# Reshaping a nanobody against a DUF402 protein

The target was a DUF402 domain-containing protein from Microbacteriaceae. Its site combined a helical face, a tryptophan beside acidic residues, an aromatic loop patch and the N-terminal tail.

Target sequence: MTDDRLPQSPVRPAPGSPLAFRWRKWDGGIHWVHECVYLGRDQWGEWFGQPAGWRSTRPGRDFATDHASVTLLPLSGDYAYTHNAPPHPTSVYIDIAWDVRWDEGTDPTGIDMDLDVVSRVDRGIYIDDRDEWDEHRVAYGYPGEIVEHLDALATELERQVTAGLTPFDPATAAAWLARLAAFGLGPGDAPGAGTATPA

Starting nanobody: QVQLVESGGGLVQAGGSLRLSCAASGFNSRLGRFYWYRQAPGKEREWVAAINALLGSTRYADSVKGRFTISRDNAKNTVYLQMNSLKPEDTAVYYCNVRPVGISPLAQEYWGQGTQVTVSA

In silico complex, binder last:
Amino acid sequence: MTDDRLPQSPVRPAPGSPLAFRWRKWDGGIHWVHECVYLGRDQWGEWFGQPAGWRSTRPGRDFATDHASVTLLPLSGDYAYTHNAPPHPTSVYIDIAWDVRWDEGTDPTGIDMDLDVVSRVDRGIYIDDRDEWDEHRVAYGYPGEIVEHLDALATELERQVTAGLTPFDPATAAAWLARLAAFGLGPGDAPGAGTATPA
Amino acid sequence: QVQLVESGGGLVQAGGSLRLSCAASGFNSRLGRFYWYRQAPGKEREWVAAINALLGSTRYADSVKGRFTISRDNAKNTVYLQMNSLKPEDTAVYYCNVRPVGISPLAQEYWGQGTQVTVSA
Repeated sequence: MTDDRLPQSPVRPAPGSPLAFRWRKWDGGIHWVHECVYLGRDQWGEWFGQPAGWRSTRPGRDFATDHASVTLLPLSGDYAYTHNAPPHPTSVYIDIAWDVRWDEGTDPTGIDMDLDVVSRVDRGIYIDDRDEWDEHRVAYGYPGEIVEHLDALATELERQVTAGLTPFDPATAAAWLARLAAFGLGPGDAPGAGTATPA
Repeated sequence: QVQLVESGGGLVQAGGSLRLSCAASGFNSRLGRFYWYRQAPGKEREWVAAINALLGSTRYADSVKGRFTISRDNAKNTVYLQMNSLKPEDTAVYYCNVRPVGISPLAQEYWGQGTQVTVSA
């Protein structure tokens, strides 16, 4: 029996629309802001892409990337999965997070919870920044139930990346990177690119 | 098995109030995020309000801000939507939605069956 309650996403901008993904710290402080575009959703969640030459900024650091990447934001809201276009030495970068959300009419946002699951050509697959995690969970006072969940999540995500399970397999990333590439976006198309004024 | 059951809908005159309930069962919902959505006939479903279960932080669509309040009773595993100063344009079927946290990367969300709210002029 077909049911009118079929899953429906919130109203979203058209694929290819520019937006920013805005990281926060636990205390609400500003963290990384990544210029990107919306790519669409699938059974894993909402996908975004950052073309090569687009900017990533945080207090004290501002740079244009030399590679494209795609990012999955799952509905659970507790991590963000980024896959960098080859031949970048870091293929998988998963930010363990909290309260990742994309309210209608806003930019997507999330709280960076320090731990990362990383796949690097020179180091393999590992959980990164555990020392920062241990310090911040005390300093910021992360609730114990969140700490327990995110620690277990990082371990399980490391296992799934190691096993090559979907969506962390190279073929899924390649498909989304191809969708990003099809928009033909370069450095001149970045949201801030046309605002620079000579002297 | 996860189940969400909405209740508290009905017919009310403009300017009136209703309180919707969403009773959750079949999972530990303390870390999950709860949402209210509504859908008027012939329109797309729209987000109304959200609450982070553990932190208690709330967010609202602009169309309901100041009039609606989302809240949660963790002991009863129940989420509420207090709707005040109701307008005819609030007429819709209201749906409860939960997005639990979990170890699977598969997008997981659960919907209730909906409860009708009708606001007469």

All structures and binding outcomes here were computed, not measured. Numbering is sequential along each chain, not by an antibody scheme, and swaps always refer to the binder.

Initially, CDR1 lay against target W98 and H149, CDR2 reached target W26 and I146, and CDR3 stretched from the helix to target W44. Each trial modified the running best and was compared with it.

## Trial 1

L31P + R99K changed a CDR1 leucine packed against target W98 and H149, and a CDR3 arginine grazing target L75. Predicted affinity fell sharply, and no reliable pose emerged. Proline may have distorted CDR1 and removed hydrophobic cover, though the lysine could also have contributed.

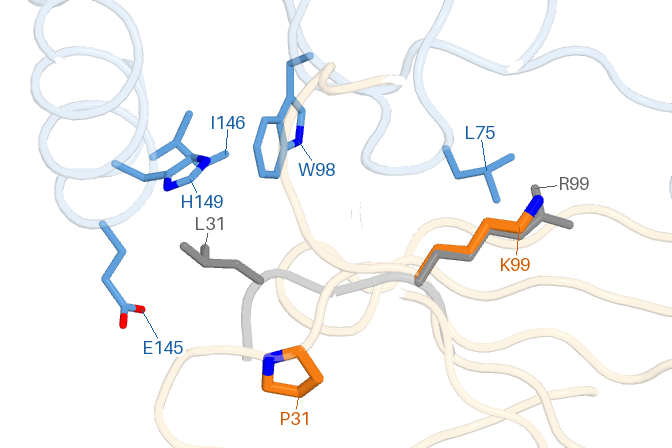
L31P + R99K laid onto the earlier pose near target L75, W98 and H149, with old side chains gray, new ones orange and target residues blue. These views use one predicted model apiece and draw its polar contacts as dashes; the description keeps to bonds found in a majority of the models.

## Trial 2

In S57T + I103L, the CDR2 serine had no lasting contact, while the CDR3 isoleucine rested on target E156. Predicted affinity rose, and both swaps were kept. T57 stayed clear of the target, but L103 added target L153. Leucine branches farther from the backbone, which probably suited this hydrophobic spot on the helix.

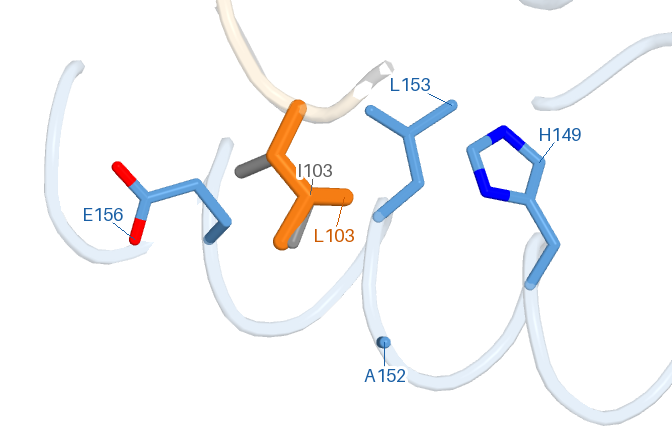
I103L beside target L153 and E156.

## Trial 3

L55F + P105V + L106E + A107L altered a contact with target W26 and three CDR3 residues around target W44. Binder P105 also touched target Q160, P167 and F168, and binder A107 shared a backbone hydrogen bond with target Q43. Predicted affinity fell steeply, leaving no dependable pose. Added bulk and charge may have spoiled a snug, largely nonpolar fit.

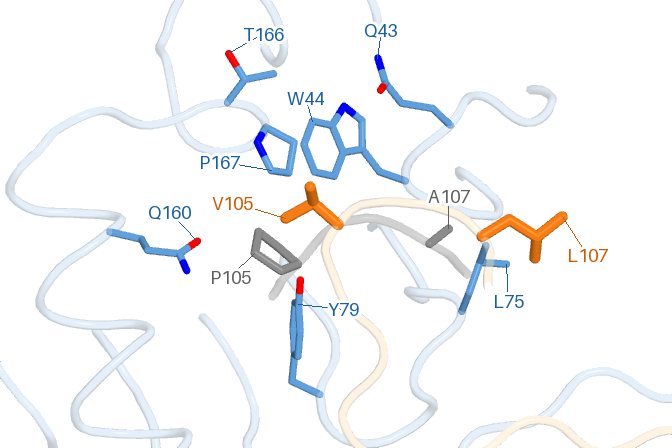
P105V + A107L near target Q43, W44 and P167.

## Trial 4

G102T + Q108L replaced two peripheral CDR3 residues, the glycine skimming target D78, H149 and L153, the glutamine target L75. Predicted affinity increased, making this the running best. Both positions remained marginal, although binder W47 gained target E104. The contacts hardly explain the gain; threonine may have stiffened the loop.

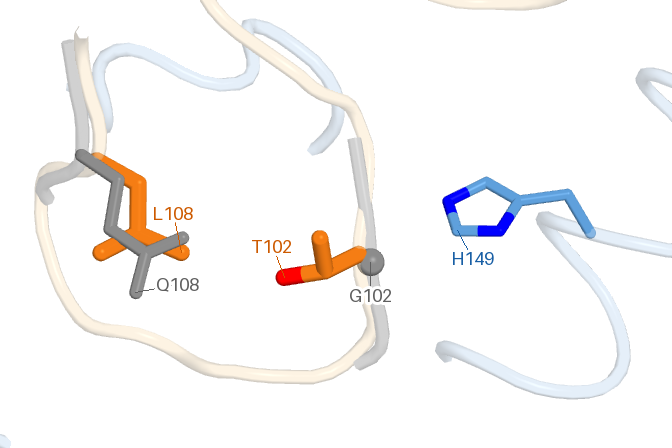
G102T + Q108L, with target H149.

## Trial 5

P105D + L106V changed the proline on target W44, Q160, P167 and F168, and the leucine on target Q43 and W44. There was a large fall in predicted affinity. D105 held no lasting contact, V106 kept only target W44, and binder A107 lost its backbone bond. A carboxylate was probably a poor substitute for proline's ring against aromatic residues.

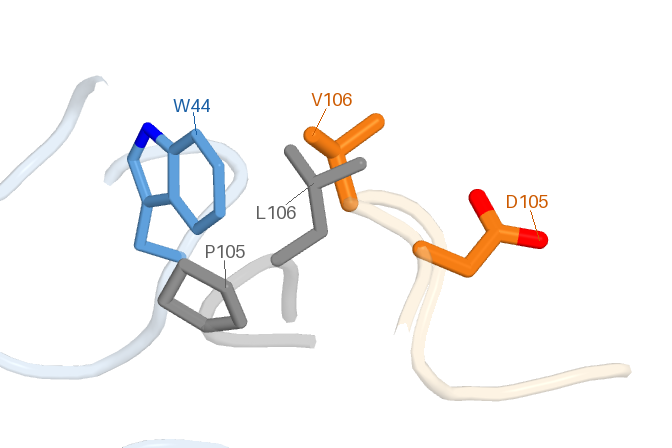
P105D + L106V near target W44, with the old binder laid onto the new pose.

## Trial 6

R33Y + L106V shortened the same leucine and replaced a CDR1 arginine that hydrogen-bonded to the backbone of target L75 and V100 and paired with target D99. Predicted affinity decreased greatly, with no trustworthy pose. Tyrosine may have been too bulky, valine too short, or both.

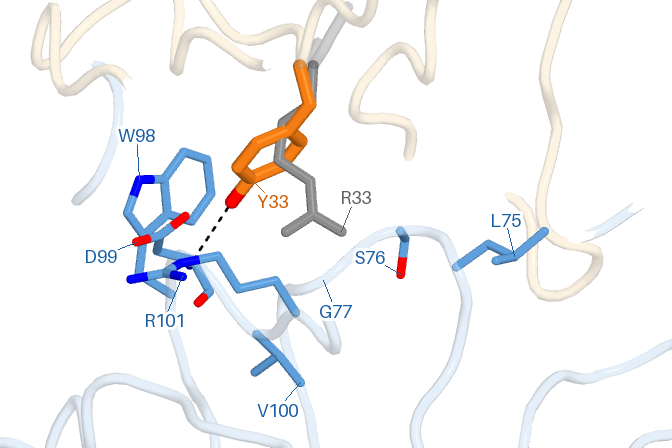
R33Y near target L75, D99 and V100.

## Trial 7

T102G + L103I restored two starting residues, replacing the marginal threonine and a leucine now resting on target A152 and L153. Predicted affinity fell a long way. I103 touched target L153 and E156 and made a backbone hydrogen bond to target Q160. However, binder P105 lost target Q160 and binder L106 lost target Q43, suggesting that this pair helped position the rest of CDR3.

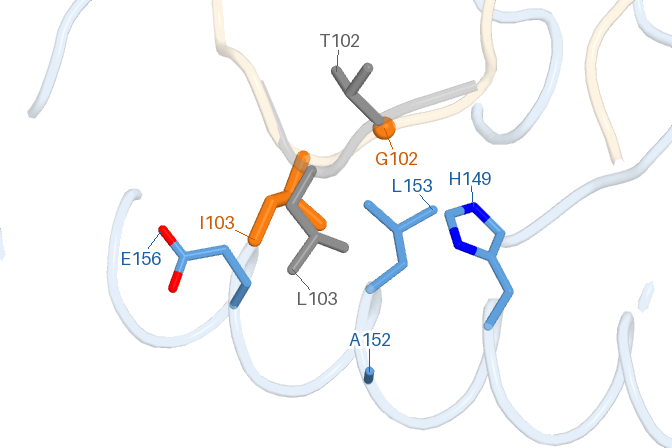
T102G + L103I beside target A152, L153 and E156.

## Trial 8

S29F + R33T + L54A + V101A changed a serine without lasting contacts, the arginine bonded to target L75, D99 and V100, a leucine on target E145 and I146, and a valine on target W98 and H149. Predicted affinity rose, and all four were carried forward.

Neither F29 nor T33 engaged the target steadily, so the arginine's bonds were dispensable here. A54 kept target I146, and A101 kept both partners. Binder L55 gained target W98 and D99, and framework Y95 reached target L6, while contacts with target V11 and E104 disappeared. Smaller side chains may have let the binder settle closer, but no single swap can be credited.

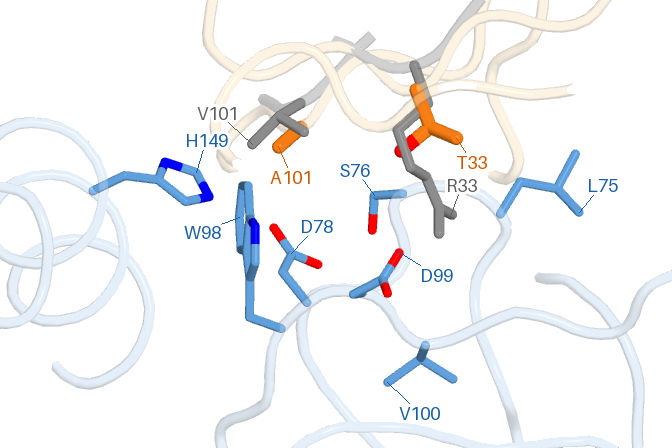
R33T + V101A near target W98, D99 and H149.

## Trial 9

N52D + A54Q replaced a CDR2 asparagine hydrogen-bonded to target W98 and D99, and the alanine on target I146. Predicted affinity fell heavily, and the pose became uncertain. Aspartate lacks asparagine's hydrogen-bond donor and may have repelled target D99.

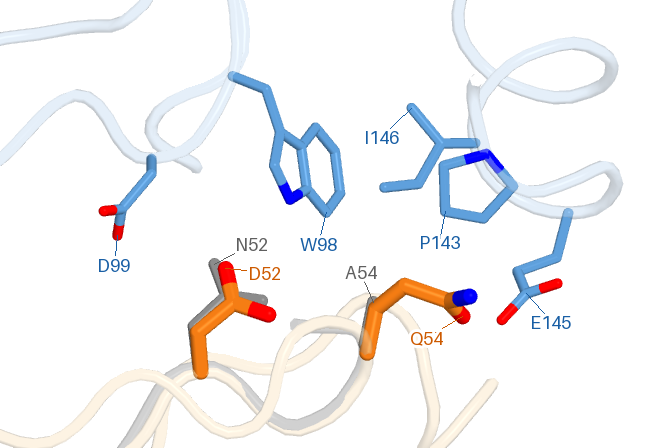
N52D + A54Q laid onto the earlier pose near target W98, D99 and I146.

## Trial 10

T57S + L108Q reverted two residues that only brushed target D99 and L75, respectively. Predicted affinity was essentially unchanged, as were those contacts, and the running best stood. This suggested that the gains in trials 2 and 4 owed more to L103 and T102.

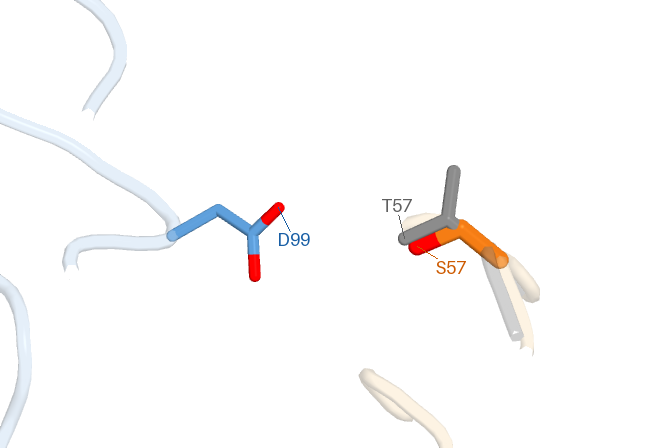
T57S beside target D99.

## Trial 11

L55G + L106V trimmed two leucines, one on target W26, W98 and D99, the other on target Q43 and W44. A steep decrease in predicted affinity followed, without a credible pose. Both swaps removed nonpolar surface next to tryptophans, a likely cause.

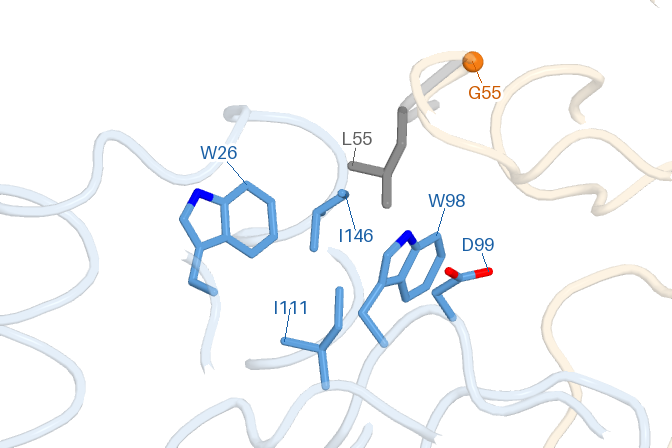
L55G laid onto the earlier pose near target W26, W98 and D99.

## Trial 12

N52T + R99Q + P100L + P105R changed the asparagine bonded to target W98 and D99, an arginine on target L75 near target R12 and R41, a proline skimming target S76, and the proline on target W44. Predicted affinity fell sharply, and no pose was convincing. Any relief of charge repulsion was perhaps outweighed by losing the asparagine's bonds and two loop-constraining prolines.

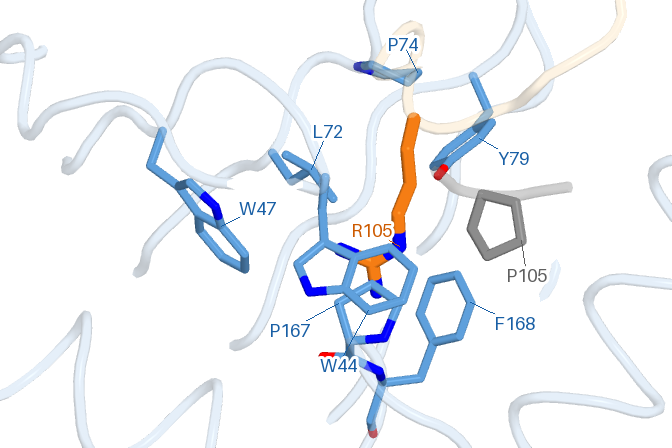
P105R laid onto the earlier pose near target W44, P167 and F168.

## Trial 13

L55F + L106F put aromatic rings in place of the leucines on target W26, W98 and D99 and on target Q43 and W44. Predicted affinity decreased substantially. F55 kept target W26 and reached target I111 but left the other two. F106 found no stable partner, and binder P105 lost target P167. Shape apparently mattered as well as hydrophobicity.

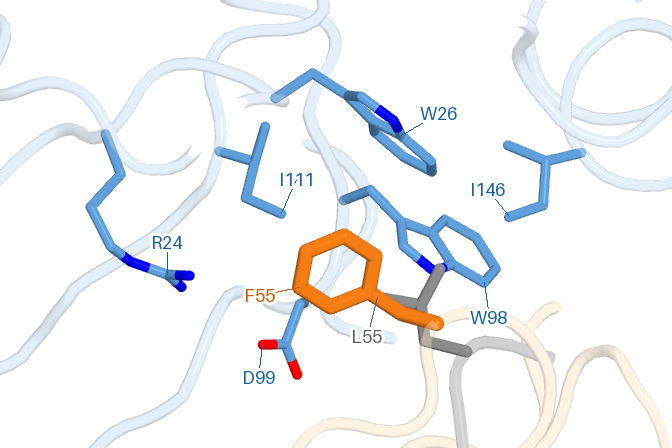
L55F among target W26, W98 and I111.

## Trial 14

L31Y + L55M + P100G + P105D replaced both leucines on target W98, the proline near target S76 and the proline on target W44. The predicted fall in affinity was large, and the pose could not be trusted. Disturbed packing and a looser CDR3 were both plausible causes.

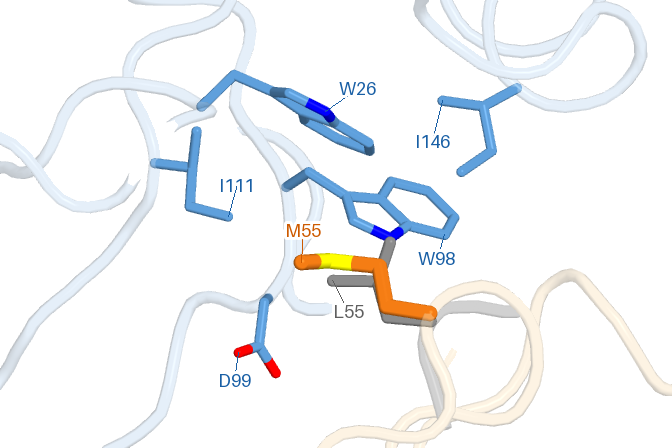
L55M near target W26, W98 and D99.

## Trial 15

P105A + E109I changed the proline in the aromatic patch and a glutamate that hydrogen-bonded to target S9, formed a salt bridge with target R41 and touched target L75. Predicted affinity fell markedly. A105 retained target W44 and F168 and made a backbone hydrogen bond to target Y79, but lost target Q160 and P167. I109 kept only target L75, and framework R45 lost contacts with target Q8 and S9. The glutamate may have helped secure the tail.

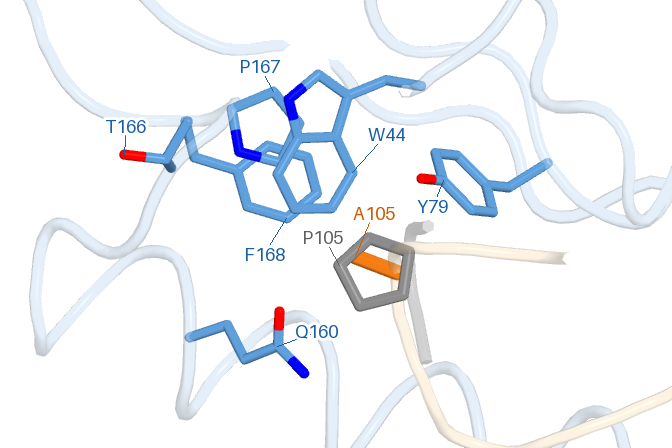
P105A among target W44, Y79 and F168.

## Trial 16

P105Y + E109R revisited that proline and glutamate with a larger ring and the opposite charge. Predicted affinity decreased sharply. The binder shifted, leaving Y105 on target W44 alone and R109 just grazing target P7. Tyrosine probably fitted poorly, and arginine may have been repelled by target R41.

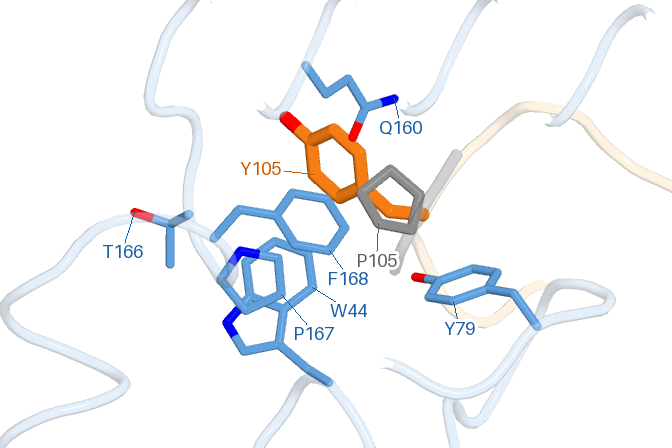
P105Y near target W44, P167 and F168.

## Trial 17

R59Y + T102N replaced the marginal threonine and a CDR2 arginine that formed salt bridges with target D99 and D103 while lying against target R101. Predicted affinity fell. Y59 hydrogen-bonded to target D99 and still touched target R101, N102 remained marginal, and framework contacts with the tail thinned. A neutral ring probably matched this acidic surface less well.

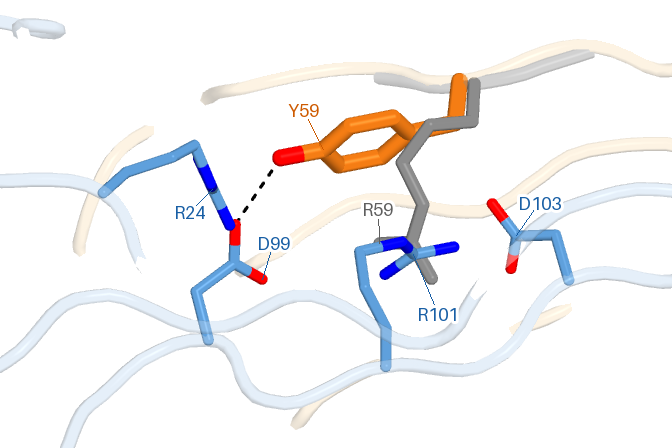
R59Y near target D99, R101 and D103.

## Trial 18

T102E + L103I changed the threonine skimming target D78, H149 and L153, and the leucine on target A152 and L153. Predicted affinity decreased. I103 kept both partners and added target E156, while E102 lost target L153 and binder W47 lost target D103. Glutamate near target D78 may have been unfavorable, and isoleucine's extra contact did not rescue the variant.

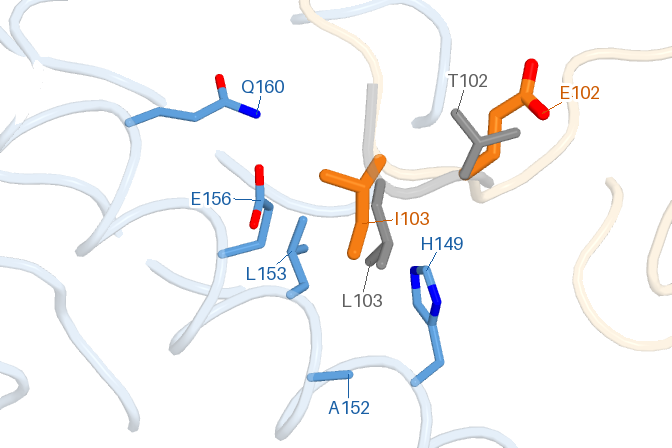
T102E + L103I beside target H149, L153 and E156.

## What this target wants from a binder

The best design came from trial 8 and carried S29F + R33T + L54A + S57T + V101A + G102T + I103L + Q108L. Its modelled interface was confident, and its predicted affinity was far above that of the start.

Final nanobody: QVQLVESGGGLVQAGGSLRLSCAASGFNFRLGTFYWYRQAPGKEREWVAAINAALGTTRYADSVKGRFTISRDNAKNTVYLQMNSLKPEDTAVYYCNVRPATLSPLALEYWGQGTQVTVSA

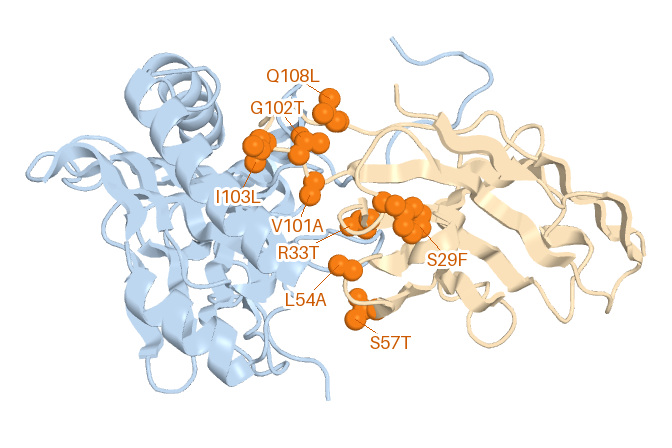
The final complex, with the target pale blue, the binder pale orange and side chains that differ from the start as orange spheres.

Because swaps always came in groups, individual preferences remained inferences. The predictions favored leucines at binder positions 31 and 55 around target W98, with small residues tolerated at 33, 54 and 101. In CDR3, they favored T102 with L103 by the helix, then compact, nonpolar P105, L106 and A107 against target W44.

Polar contacts were best left complementary: binder N52 bonded to target W98 and D99, binder R59 between target D99 and D103, and binder E109 on target R41, with framework R45 holding the tail. Binder positions 57 and 108 appeared permissive.

The predictions argued against replacing P105, resizing L55 or L106, placing acids beside target acids, or giving up the charges at binder positions 59 and 109.